A cysteine, the only one at the site, sits midway along a helical stretch of the lipopolysaccharide core biosynthesis protein from Citrobacter. The helix carries acidic side chains at one end and an arginine near the other, and together with a nearby strand and a few loop residues it forms the surface considered here.

The target sequence is: MNILKGEPLNDINESNKEDIKACIQQLHRAGLASNDIHAGNFIRTPSGELRIIDLSCKGSLKICQANDILVLQNKYHMNIEGQGLVYKLIQLKEKFRRLSRKMRGK

The binder is a nanobody, which starts from this sequence: EVQLVESGGGLVKPGGSLRLSCAASGFTVSDETLAWFRQAPGKEREFVSKITVTGRTYYADSVKGRFTISRDNAKNSLYLQMNSLRAEDTAVYYCARDLSFIDRDLFIWGQGTLVTVSS

Folding the sequences together gives this model.
């Protein structure tokens, strides 16, 4: 009964970031991805459990999973790492893209 | 490959105790929400207890105060300490990787271990 109820998070912050990290890591281990990371897709149940809704991966699973990790790293400054070769390649490409923008646009 | 292997079931008298074990392979027990379920003959499988990645524990009302879920990361195992056993606790007990935090019911099950509580 109460598992299906709850309130969306208002923000991703220090008070919930470990719960969000654990949730996304579990999701990825289950072979799924969000591809739409924001507070409104996380539901805090009355029992205090965190649930994820509105999974939006339409393309490659591995790319969606990498995007989840990069949003958490880059937008929300979380200490989280992805898994696998695809993630490493996308992470490196993003690092080079950011470096190139700094060098050209300052 | 993910595997969950239960052990520790057996015959016990009412009021007695048993400790069930669930050995996990293919994943780290502290990375997952893990649960115990049970199924009595002719009944649906029902929730008993779970432990989340962050260490929070939950229990069915029928077992609160009598059963304790725990995990041992060094042995990569999940446990259920069952005290004050009653005849209605007789069931096959299943260890499960609980993925129901997603908006669908997903579980990965062990093979089960039989607990019989009888005089």
């Amino acid at each position: 009964m109460n598992i299906l109820k709850g309130e969306p998070l208002n923000d991703i912050n220090e008070s919930n970031k470990e719960d969000i990290k654990a949730c996304i890591q579990q999701l990825h281990r289950a072979g799924l991805a969000s591809n739409d990371i924001h507070a409104g897709n996380f539901i805090r149940t009355p029992s205090g459990e965190l649930r994820i809704i509105d999974l939006s991966c339409k393309g490659s699973l591995k790319i969606c999973q990498a995007n989840d990790i990069l949003v958490l790293q880059n937008k929300y400054h979380m200490n989280i790492e992805g898994q696998g070769l695809v993630y490493k390649l996308i992470q490196l490409k993003e690092k080079f893209r950011r470096l190139s923008r700094k060098m050209r646009g300052k | 490959e993910v595997q969950l292997v239960e052990s520790g079931g057996g015959l016990v008298k009412p009021g007695g105790s048993l400790r069930l074990s669930c050995a996990a392979s293919g994943f780290t027990v502290s990375d997952e929400t893990l649960a115990w379920f049970r199924q009595a003959p002719g009944k649906e499988r029902e929730f008993v207890s779970k432990i989340t990645v962050t260490g929070r524990t939950y229990y069915a009302d029928s077992v609160k105060g009598r059963f304790t879920i725990s995990r041992d990361n060094a042995k990569n195992s999940l446990y259920l300490q069952m005290n004050s056993l009653r005849a209605e606790d007789t069931a096959v007990y299943y260890c499960a990787r609980d993925l129901s935090f997603i908006d669908r019911d997903l579980f990965i099950w062990g093979q089960g271990t039989l607990v019989t509580v009888s005089s």

Residues are numbered sequentially along each chain, with no antibody scheme applied. Every structure and every change in binding described here is a prediction, and none has been measured. Each round compares one mutation with the reference, the best design up to that point, which at first is the starting sequence.

Round 1 makes R56K in the binder's CDR2. The starting design cannot be placed reliably on the target, so Arg56 has no contacts to describe. Computed binding holds about level, and the reference is unchanged. Lys56 only grazes the target's Ser47, and exchanging one long, positive side chain for another appears to matter little at this stage.

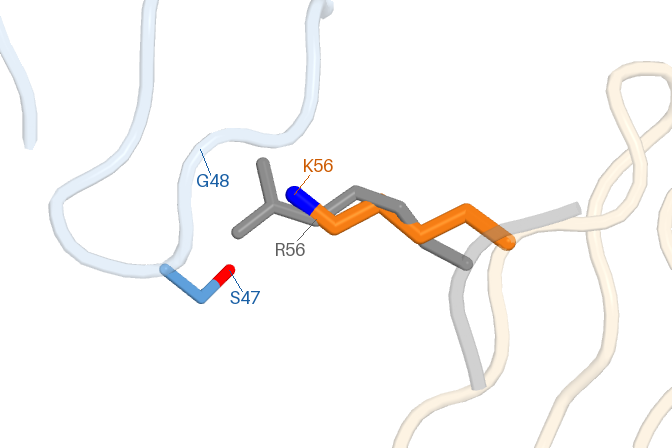
R56K beside the target's Ser47 and Gly48, with the old side chain in gray, the new one in orange and target residues in blue. Each close-up shows one of several predicted models, with close polar atoms joined by dashes; a bond that most other predictions lack is treated as absent in the text.

In round 2, V53S puts a small polar side chain in place of a CDR2 valine whose partners are likewise undefined. There is no appreciable change in computed binding, and valine stays. The variant's placement is also uncertain, so the structure offers no interpretation.

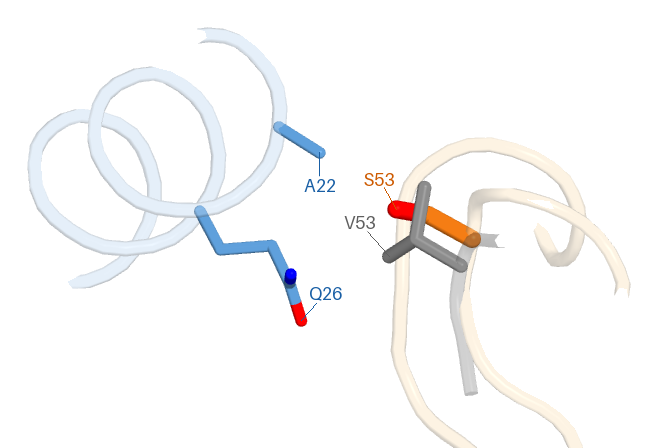
V53S shown with the target's Ala22 and Gln26.

Round 3 tests T54K at the next CDR2 position, where the threonine has no dependable contacts. Computed binding goes down, and the mutation is dropped. Lysine adds length and positive charge, but without a settled binding geometry neither can be blamed.

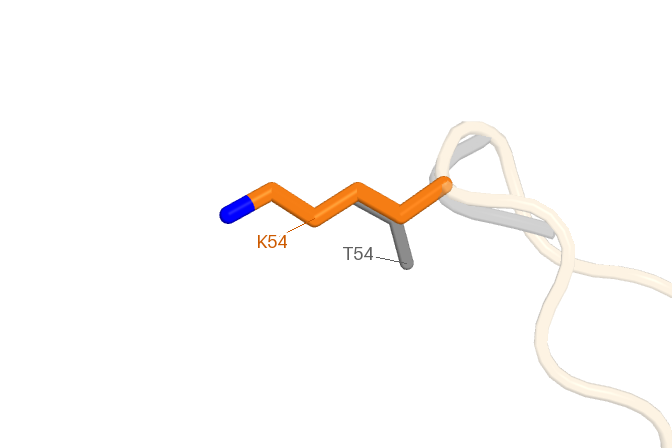
T54K with the old binder laid onto the new pose and no target residue near enough to draw.

E32D, in round 4, shortens an acidic CDR1 side chain whose place against the target is unresolved. The result is a fall in computed binding, so the binder keeps Glu32. The variant retains the charge but finds no reliable pose, leaving the loss unexplained.

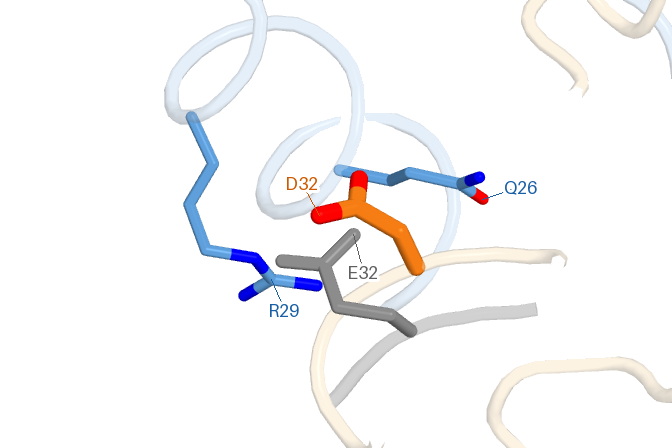
E32D near Gln26 and Arg29 of the target.

Round 5 moves to CDR3 with F101K, again at a residue with no assignable partners. Here too computed binding goes down, and the starting design remains the reference. Lys101 cannot be located with confidence either; a flexible cation may be a poor stand-in for a nonpolar ring, though no contacts confirm this.

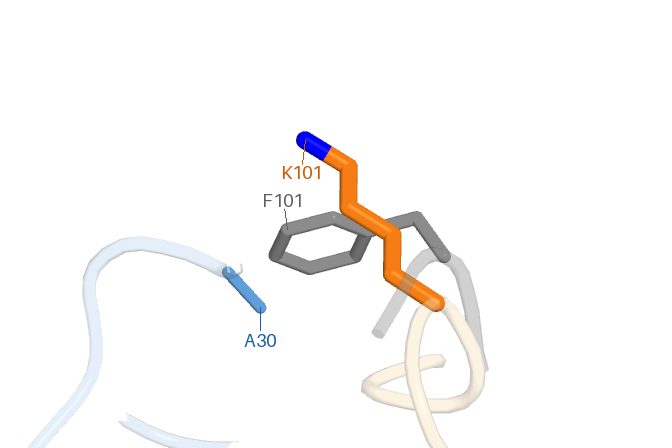
F101K and the target's Ala30, with the old binder laid onto the new pose.

In round 6, D31E lengthens a CDR1 aspartate, also without defined contacts, by one methylene group. Computed binding goes up, and this variant becomes the reference. The complex now has a credible geometry, in which Glu31 lies against the target's Arg29, forms a salt bridge with it and adds a hydrogen bond from its own backbone. Since the charge is the same, the likely advantage is reach: glutamate can extend to the arginine more comfortably.

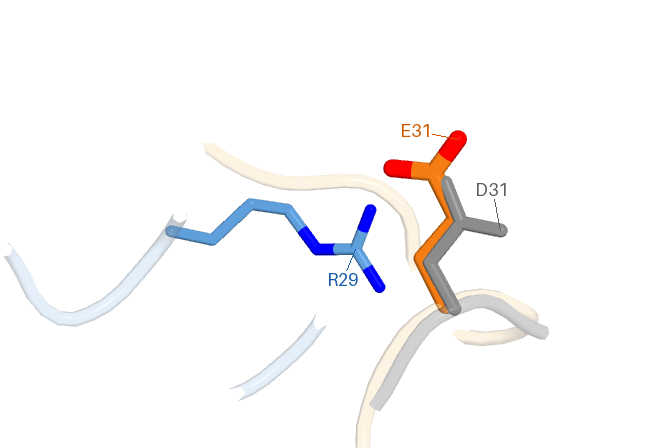
D31E beside the target's Arg29.

Round 7 applies I102L to a CDR3 isoleucine that rests on the target's Leu27 and Leu32. Computed binding goes down sharply, and isoleucine is retained. The variant no longer has a trustworthy placement. The two residues are equal in size and similarly hydrophobic, which suggests that this patch, or the loop presented to it, depends on where the side chain branches.

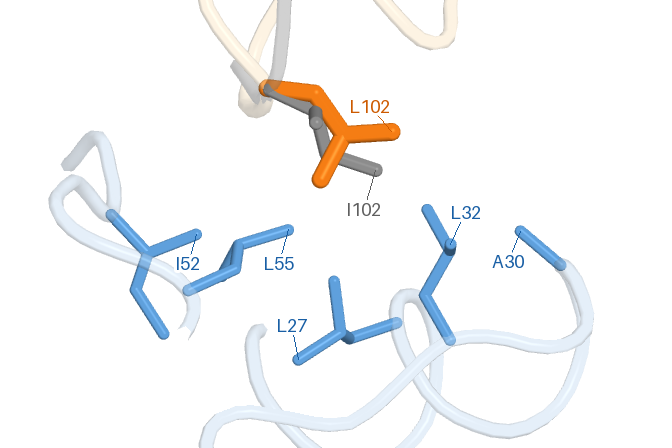
I102L among the target's Leu27, Ala30, Leu32, Ile52 and Leu55.

Round 8 makes F101D. In the current reference, Phe101 lies against the target's Cys23, Gln26, Leu27, Arg51 and Ile52, and its main chain is hydrogen bonded to that of Ile52. A large drop in computed binding follows, and the reference stands. With aspartate the pose becomes uncertain, probably because a short, charged group cannot fill a largely nonpolar space between helix and strand and is costly to remove from water.

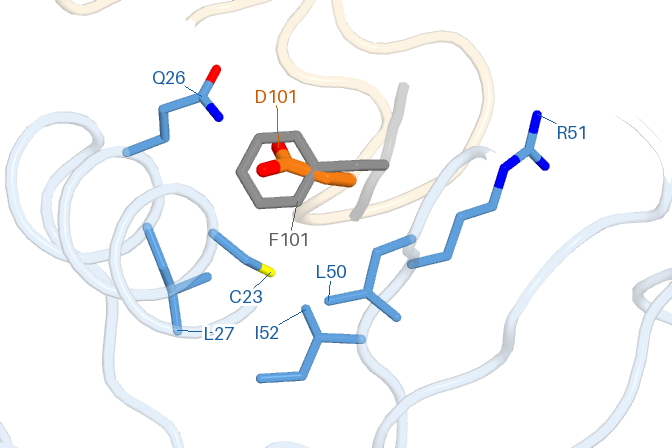
F101D laid onto the earlier design's pose, with target residues including Cys23, Leu27 and Ile52.

In round 9, T54L replaces a threonine that only brushes the target's Asp19. Computed binding goes up by a wide margin, making D31E+T54L the reference. Leu54 settles against the target's Glu18 and Asp19. Although both are acidic, their methylene groups offer a surface for packing, which leucine plausibly covers better than threonine. The earlier loss with lysine hints that opposite charge alone is not enough here.

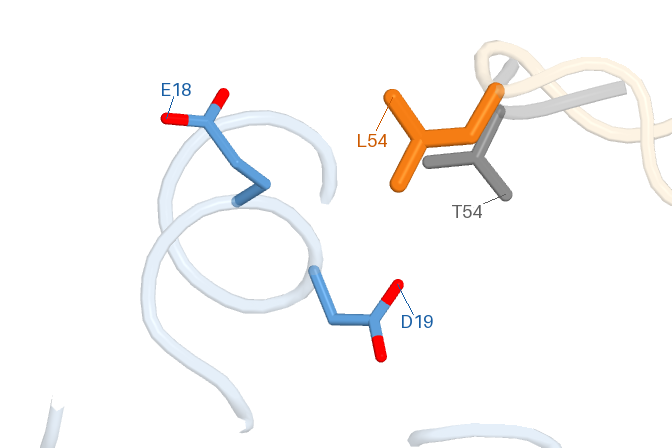
T54L next to Glu18 and Asp19 of the target.

Round 10 introduces F101E, where the ring now contacts the target's Cys23, Gln26, Leu27 and Ile52 and the main-chain bond to Ile52 persists. Computed binding falls steeply, and the mutation is discarded. No dependable pose remains. Glutamate's extra length evidently does not solve the problem seen with aspartate, consistent with a site that tolerates charge poorly.

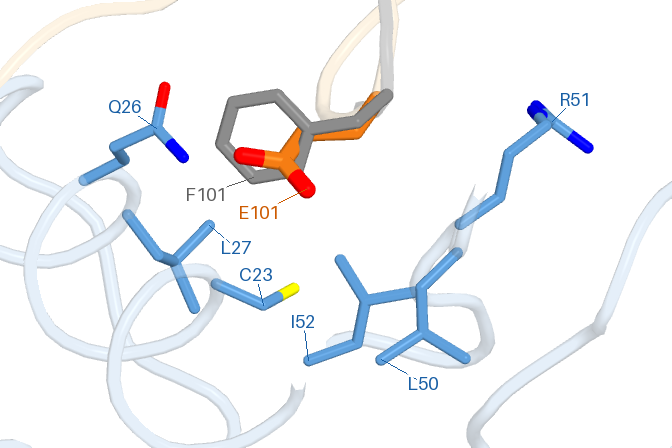
F101E laid onto the earlier design's pose, near the target's Cys23, Gln26, Leu27 and Ile52.

V53G, in round 11, removes a side chain that sits on the target's Ala22 and Gln26. This sends computed binding down, so Val53 is kept. Gly53 scarcely reaches Gln26, and neighbouring contacts shift: the binder's Glu32 takes over from Glu31 in packing against the target's Arg29, while Leu54 trades the target's Glu18 for Ala22. Lost packing and a looser backbone may both contribute; serine made little difference, although it was tested before the pose was defined.

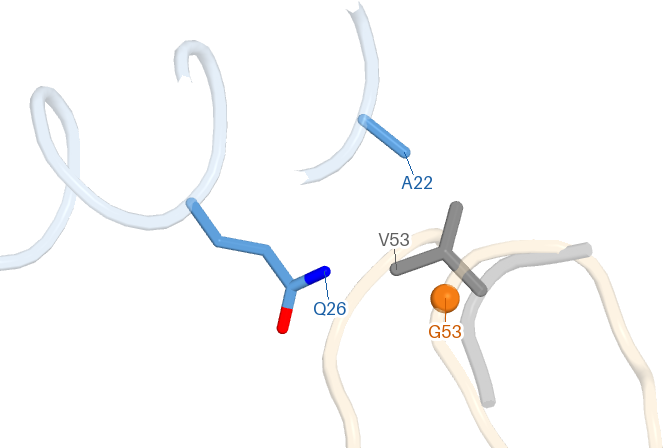
V53G opposite the target's Ala22 and Gln26.

Round 12 tests F101Y, adding a hydroxyl to the ring that meets the target's Cys23, Gln26, Leu27 and Ile52. Computed binding goes down a long way, and phenylalanine stays. The variant cannot be positioned reliably. Aromatic character alone thus seems insufficient, perhaps because the hydroxyl finds neither room nor a hydrogen-bonding partner.

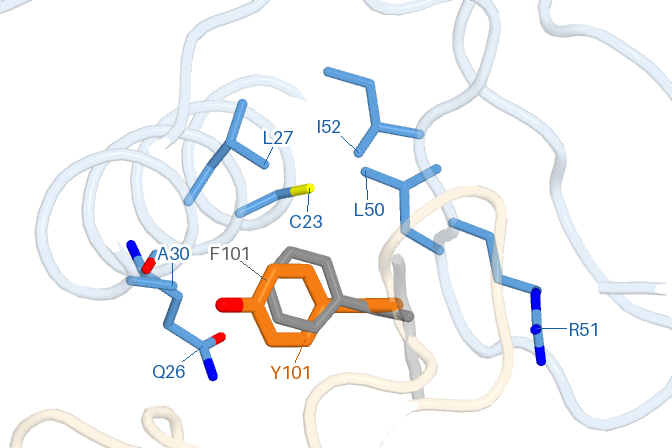
F101Y with surrounding target residues, including Cys23, Leu27, Ala30 and Ile52.

In round 13, S100T adds a methyl group to a CDR3 serine in marginal contact with the target's Arg51. Down goes computed binding, leaving the reference as it is. Thr100 touches Arg51 just as lightly, so the contacts do not account for the difference. Its branched side chain might constrain the loop beside Phe101.

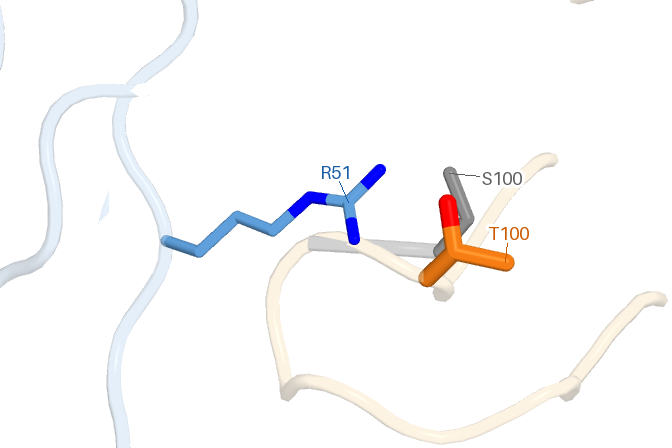
S100T alongside the target's Arg51.

Round 14 makes F101W, enlarging the ring that lies on the target's Cys23, Gln26, Leu27 and Ile52. The fall in computed binding is large, and the mutation is not carried forward. Yet Trp101 keeps those partners and the main-chain bond to Ile52, and the binder's Asp103 gains a main-chain bond to the same residue. Nothing in these contacts explains the loss, though the bulkier ring may fit only with strain.

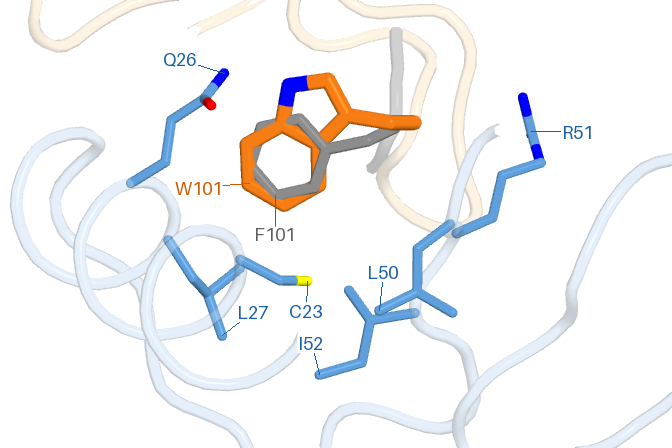
F101W amid the target's Cys23, Gln26, Leu27, Leu50, Arg51 and Ile52.

R104S, in round 15, shortens a CDR3 arginine that leans on the target's Met1 and donates a hydrogen bond to its backbone. Computed binding stays much the same, and the reference keeps Arg104. Ser104 has only a glancing contact with the target's Arg51. The interaction with Met1 therefore seems dispensable, as contacts with a potentially mobile chain end often are.

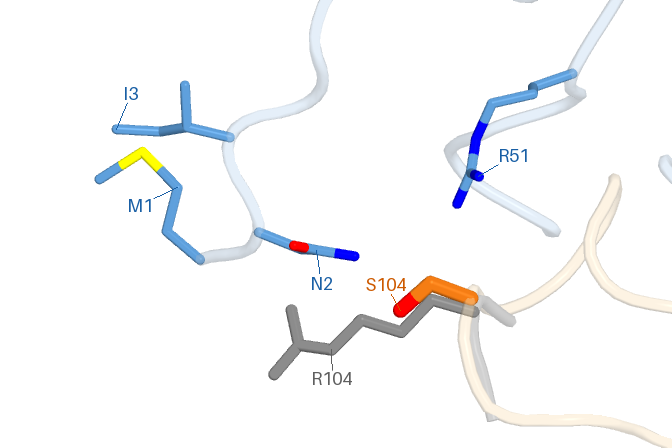
R104S with the target's Met1, Asn2, Ile3 and Arg51.

Round 16 applies Y58H to a CDR2 tyrosine lying against the target's Glu49. Computed binding goes up, and the mutation joins the reference. His58 contacts both Ser47 and Glu49 of the target and forms a hydrogen bond to the latter. The binder also rearranges around Glu49: Thr52 now packs against it, and Arg56 replaces Lys50 as its salt-bridge partner. The smaller ring probably places a donor nearer the carboxylate, although the gain may belong to the whole rearranged network.

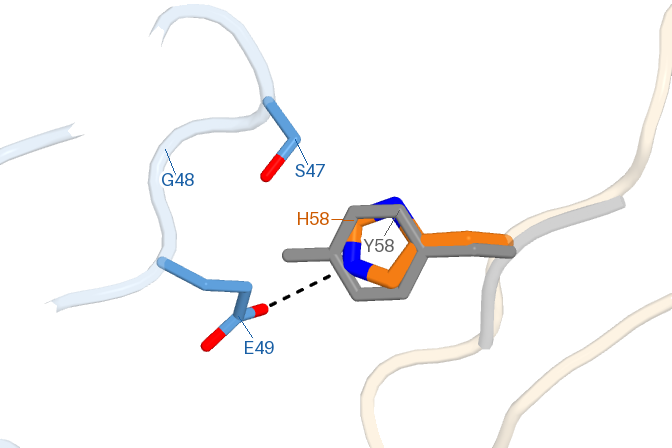
Y58H beside Ser47, Gly48 and Glu49 of the target.

In round 17, R97Y changes a CDR3 arginine that just skims the target's Arg29 and Ala30. Computed binding declines, and arginine is retained. Tyr97 makes no consistent contact with the target. Elsewhere the binder's Thr33 loses its backbone hydrogen bond to the target's Gln26, and Val53 and Leu54 come away from the target's Ala22 and Glu18, respectively. This pattern suggests that Arg97 helps position the other loops.

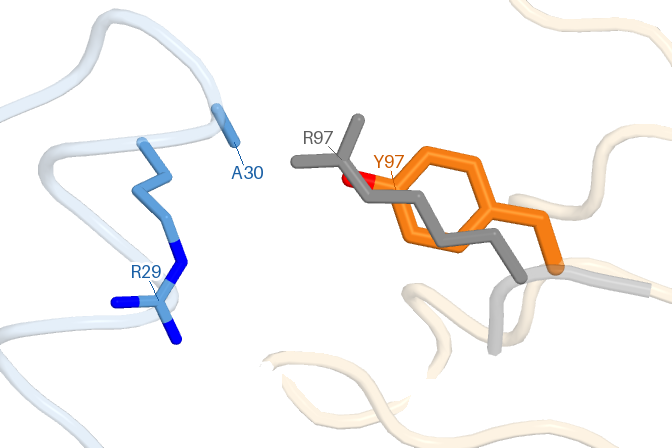
R97Y near the target's Arg29 and Ala30.

Round 18 tests L54F at a leucine that now covers the target's Glu18, Asp19 and Ala22. Computed binding goes down heavily, so leucine stays. Phe54 reaches the same residues, but the binder's neighbouring Val53 loses its contact with Ala22. The broad, rigid ring may hold the loop off the helix, whereas leucine allows both side chains to sit against it.

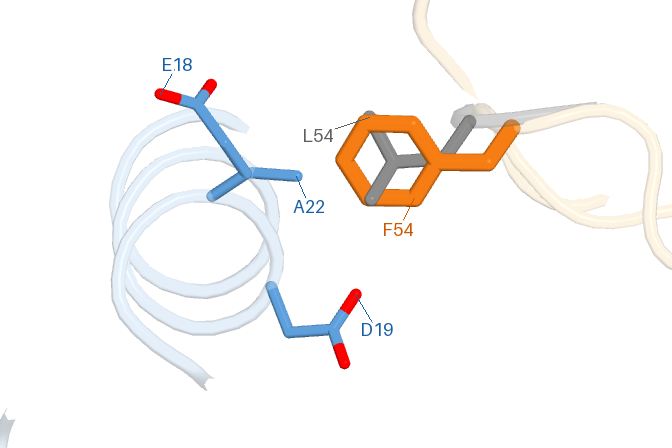
L54F against the target's Glu18, Asp19 and Ala22.

T52S, in round 19, removes a methyl group from the CDR2 threonine that rests on the target's Glu49. Computed binding is essentially unmoved, and the reference is not replaced. Ser52 makes only faint contact with Glu49, implying that the methyl group's packing contributes little.

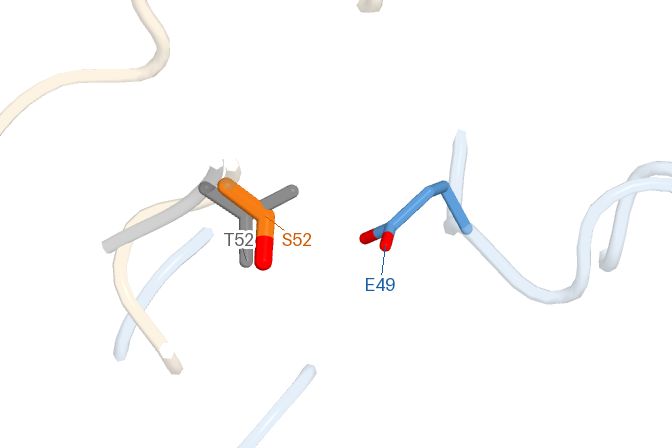
T52S next to the target's Glu49.

The best design of the series is D31E+T54L+Y58H, which has a confidently predicted interface and computed binding far above that of the start. Its sequence is: EVQLVESGGGLVKPGGSLRLSCAASGFTVSEETLAWFRQAPGKEREFVSKITVLGRTHYADSVKGRFTISRDNAKNSLYLQMNSLRAEDTAVYYCARDLSFIDRDLFIWGQGTLVTVSS

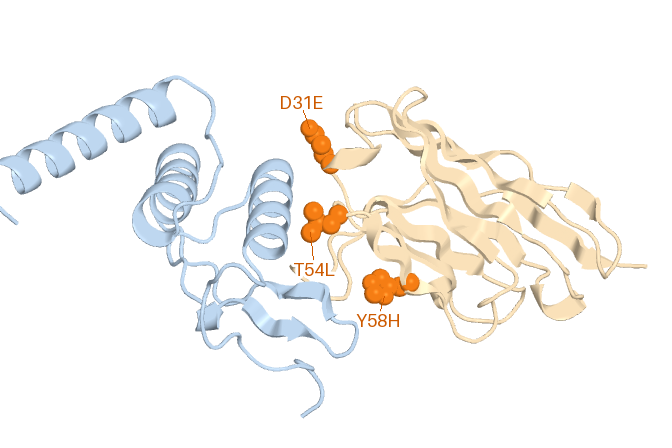
The whole final complex, with the target in pale blue, the binder in pale orange and the side chains changed by D31E+T54L+Y58H as orange spheres.

The predictions favor a binder with a closely fitted hydrophobic centre in CDR3. Phe101 lies on the target's Cys23, Gln26, Leu27 and Ile52 and pairs with the backbone of Ile52, while Ile102 covers the target's Leu27 and Leu32. Beside them, Leu99 meets the target's Ala30, and the backbone of Ser100 bonds to the target's Arg51. The preferred side chains are a plain phenyl ring at 101, isoleucine over leucine at 102 and serine over threonine at 100.

Around that centre, the predictions favor an acid at binder position 31 long enough to reach the target's Arg29, and medium-sized aliphatic residues at 53 and 54 against the helix, where the binder's Thr33 also forms hydrogen bonds with the target's Gln26. The target's Glu49 is best served by a compact hydrogen-bond donor at binder position 58, with the binder's Arg56 bridging to both it and the target's Asp19. Binder positions 52 and 104 tolerate serine. The changes to avoid, as judged by computed binding, are charge, a hydroxyl or extra bulk at 101, lysine or phenylalanine at 54, glycine at 53, a shorter acid at 32, and tyrosine in place of Arg97, which appears to support the interface while hardly touching the target.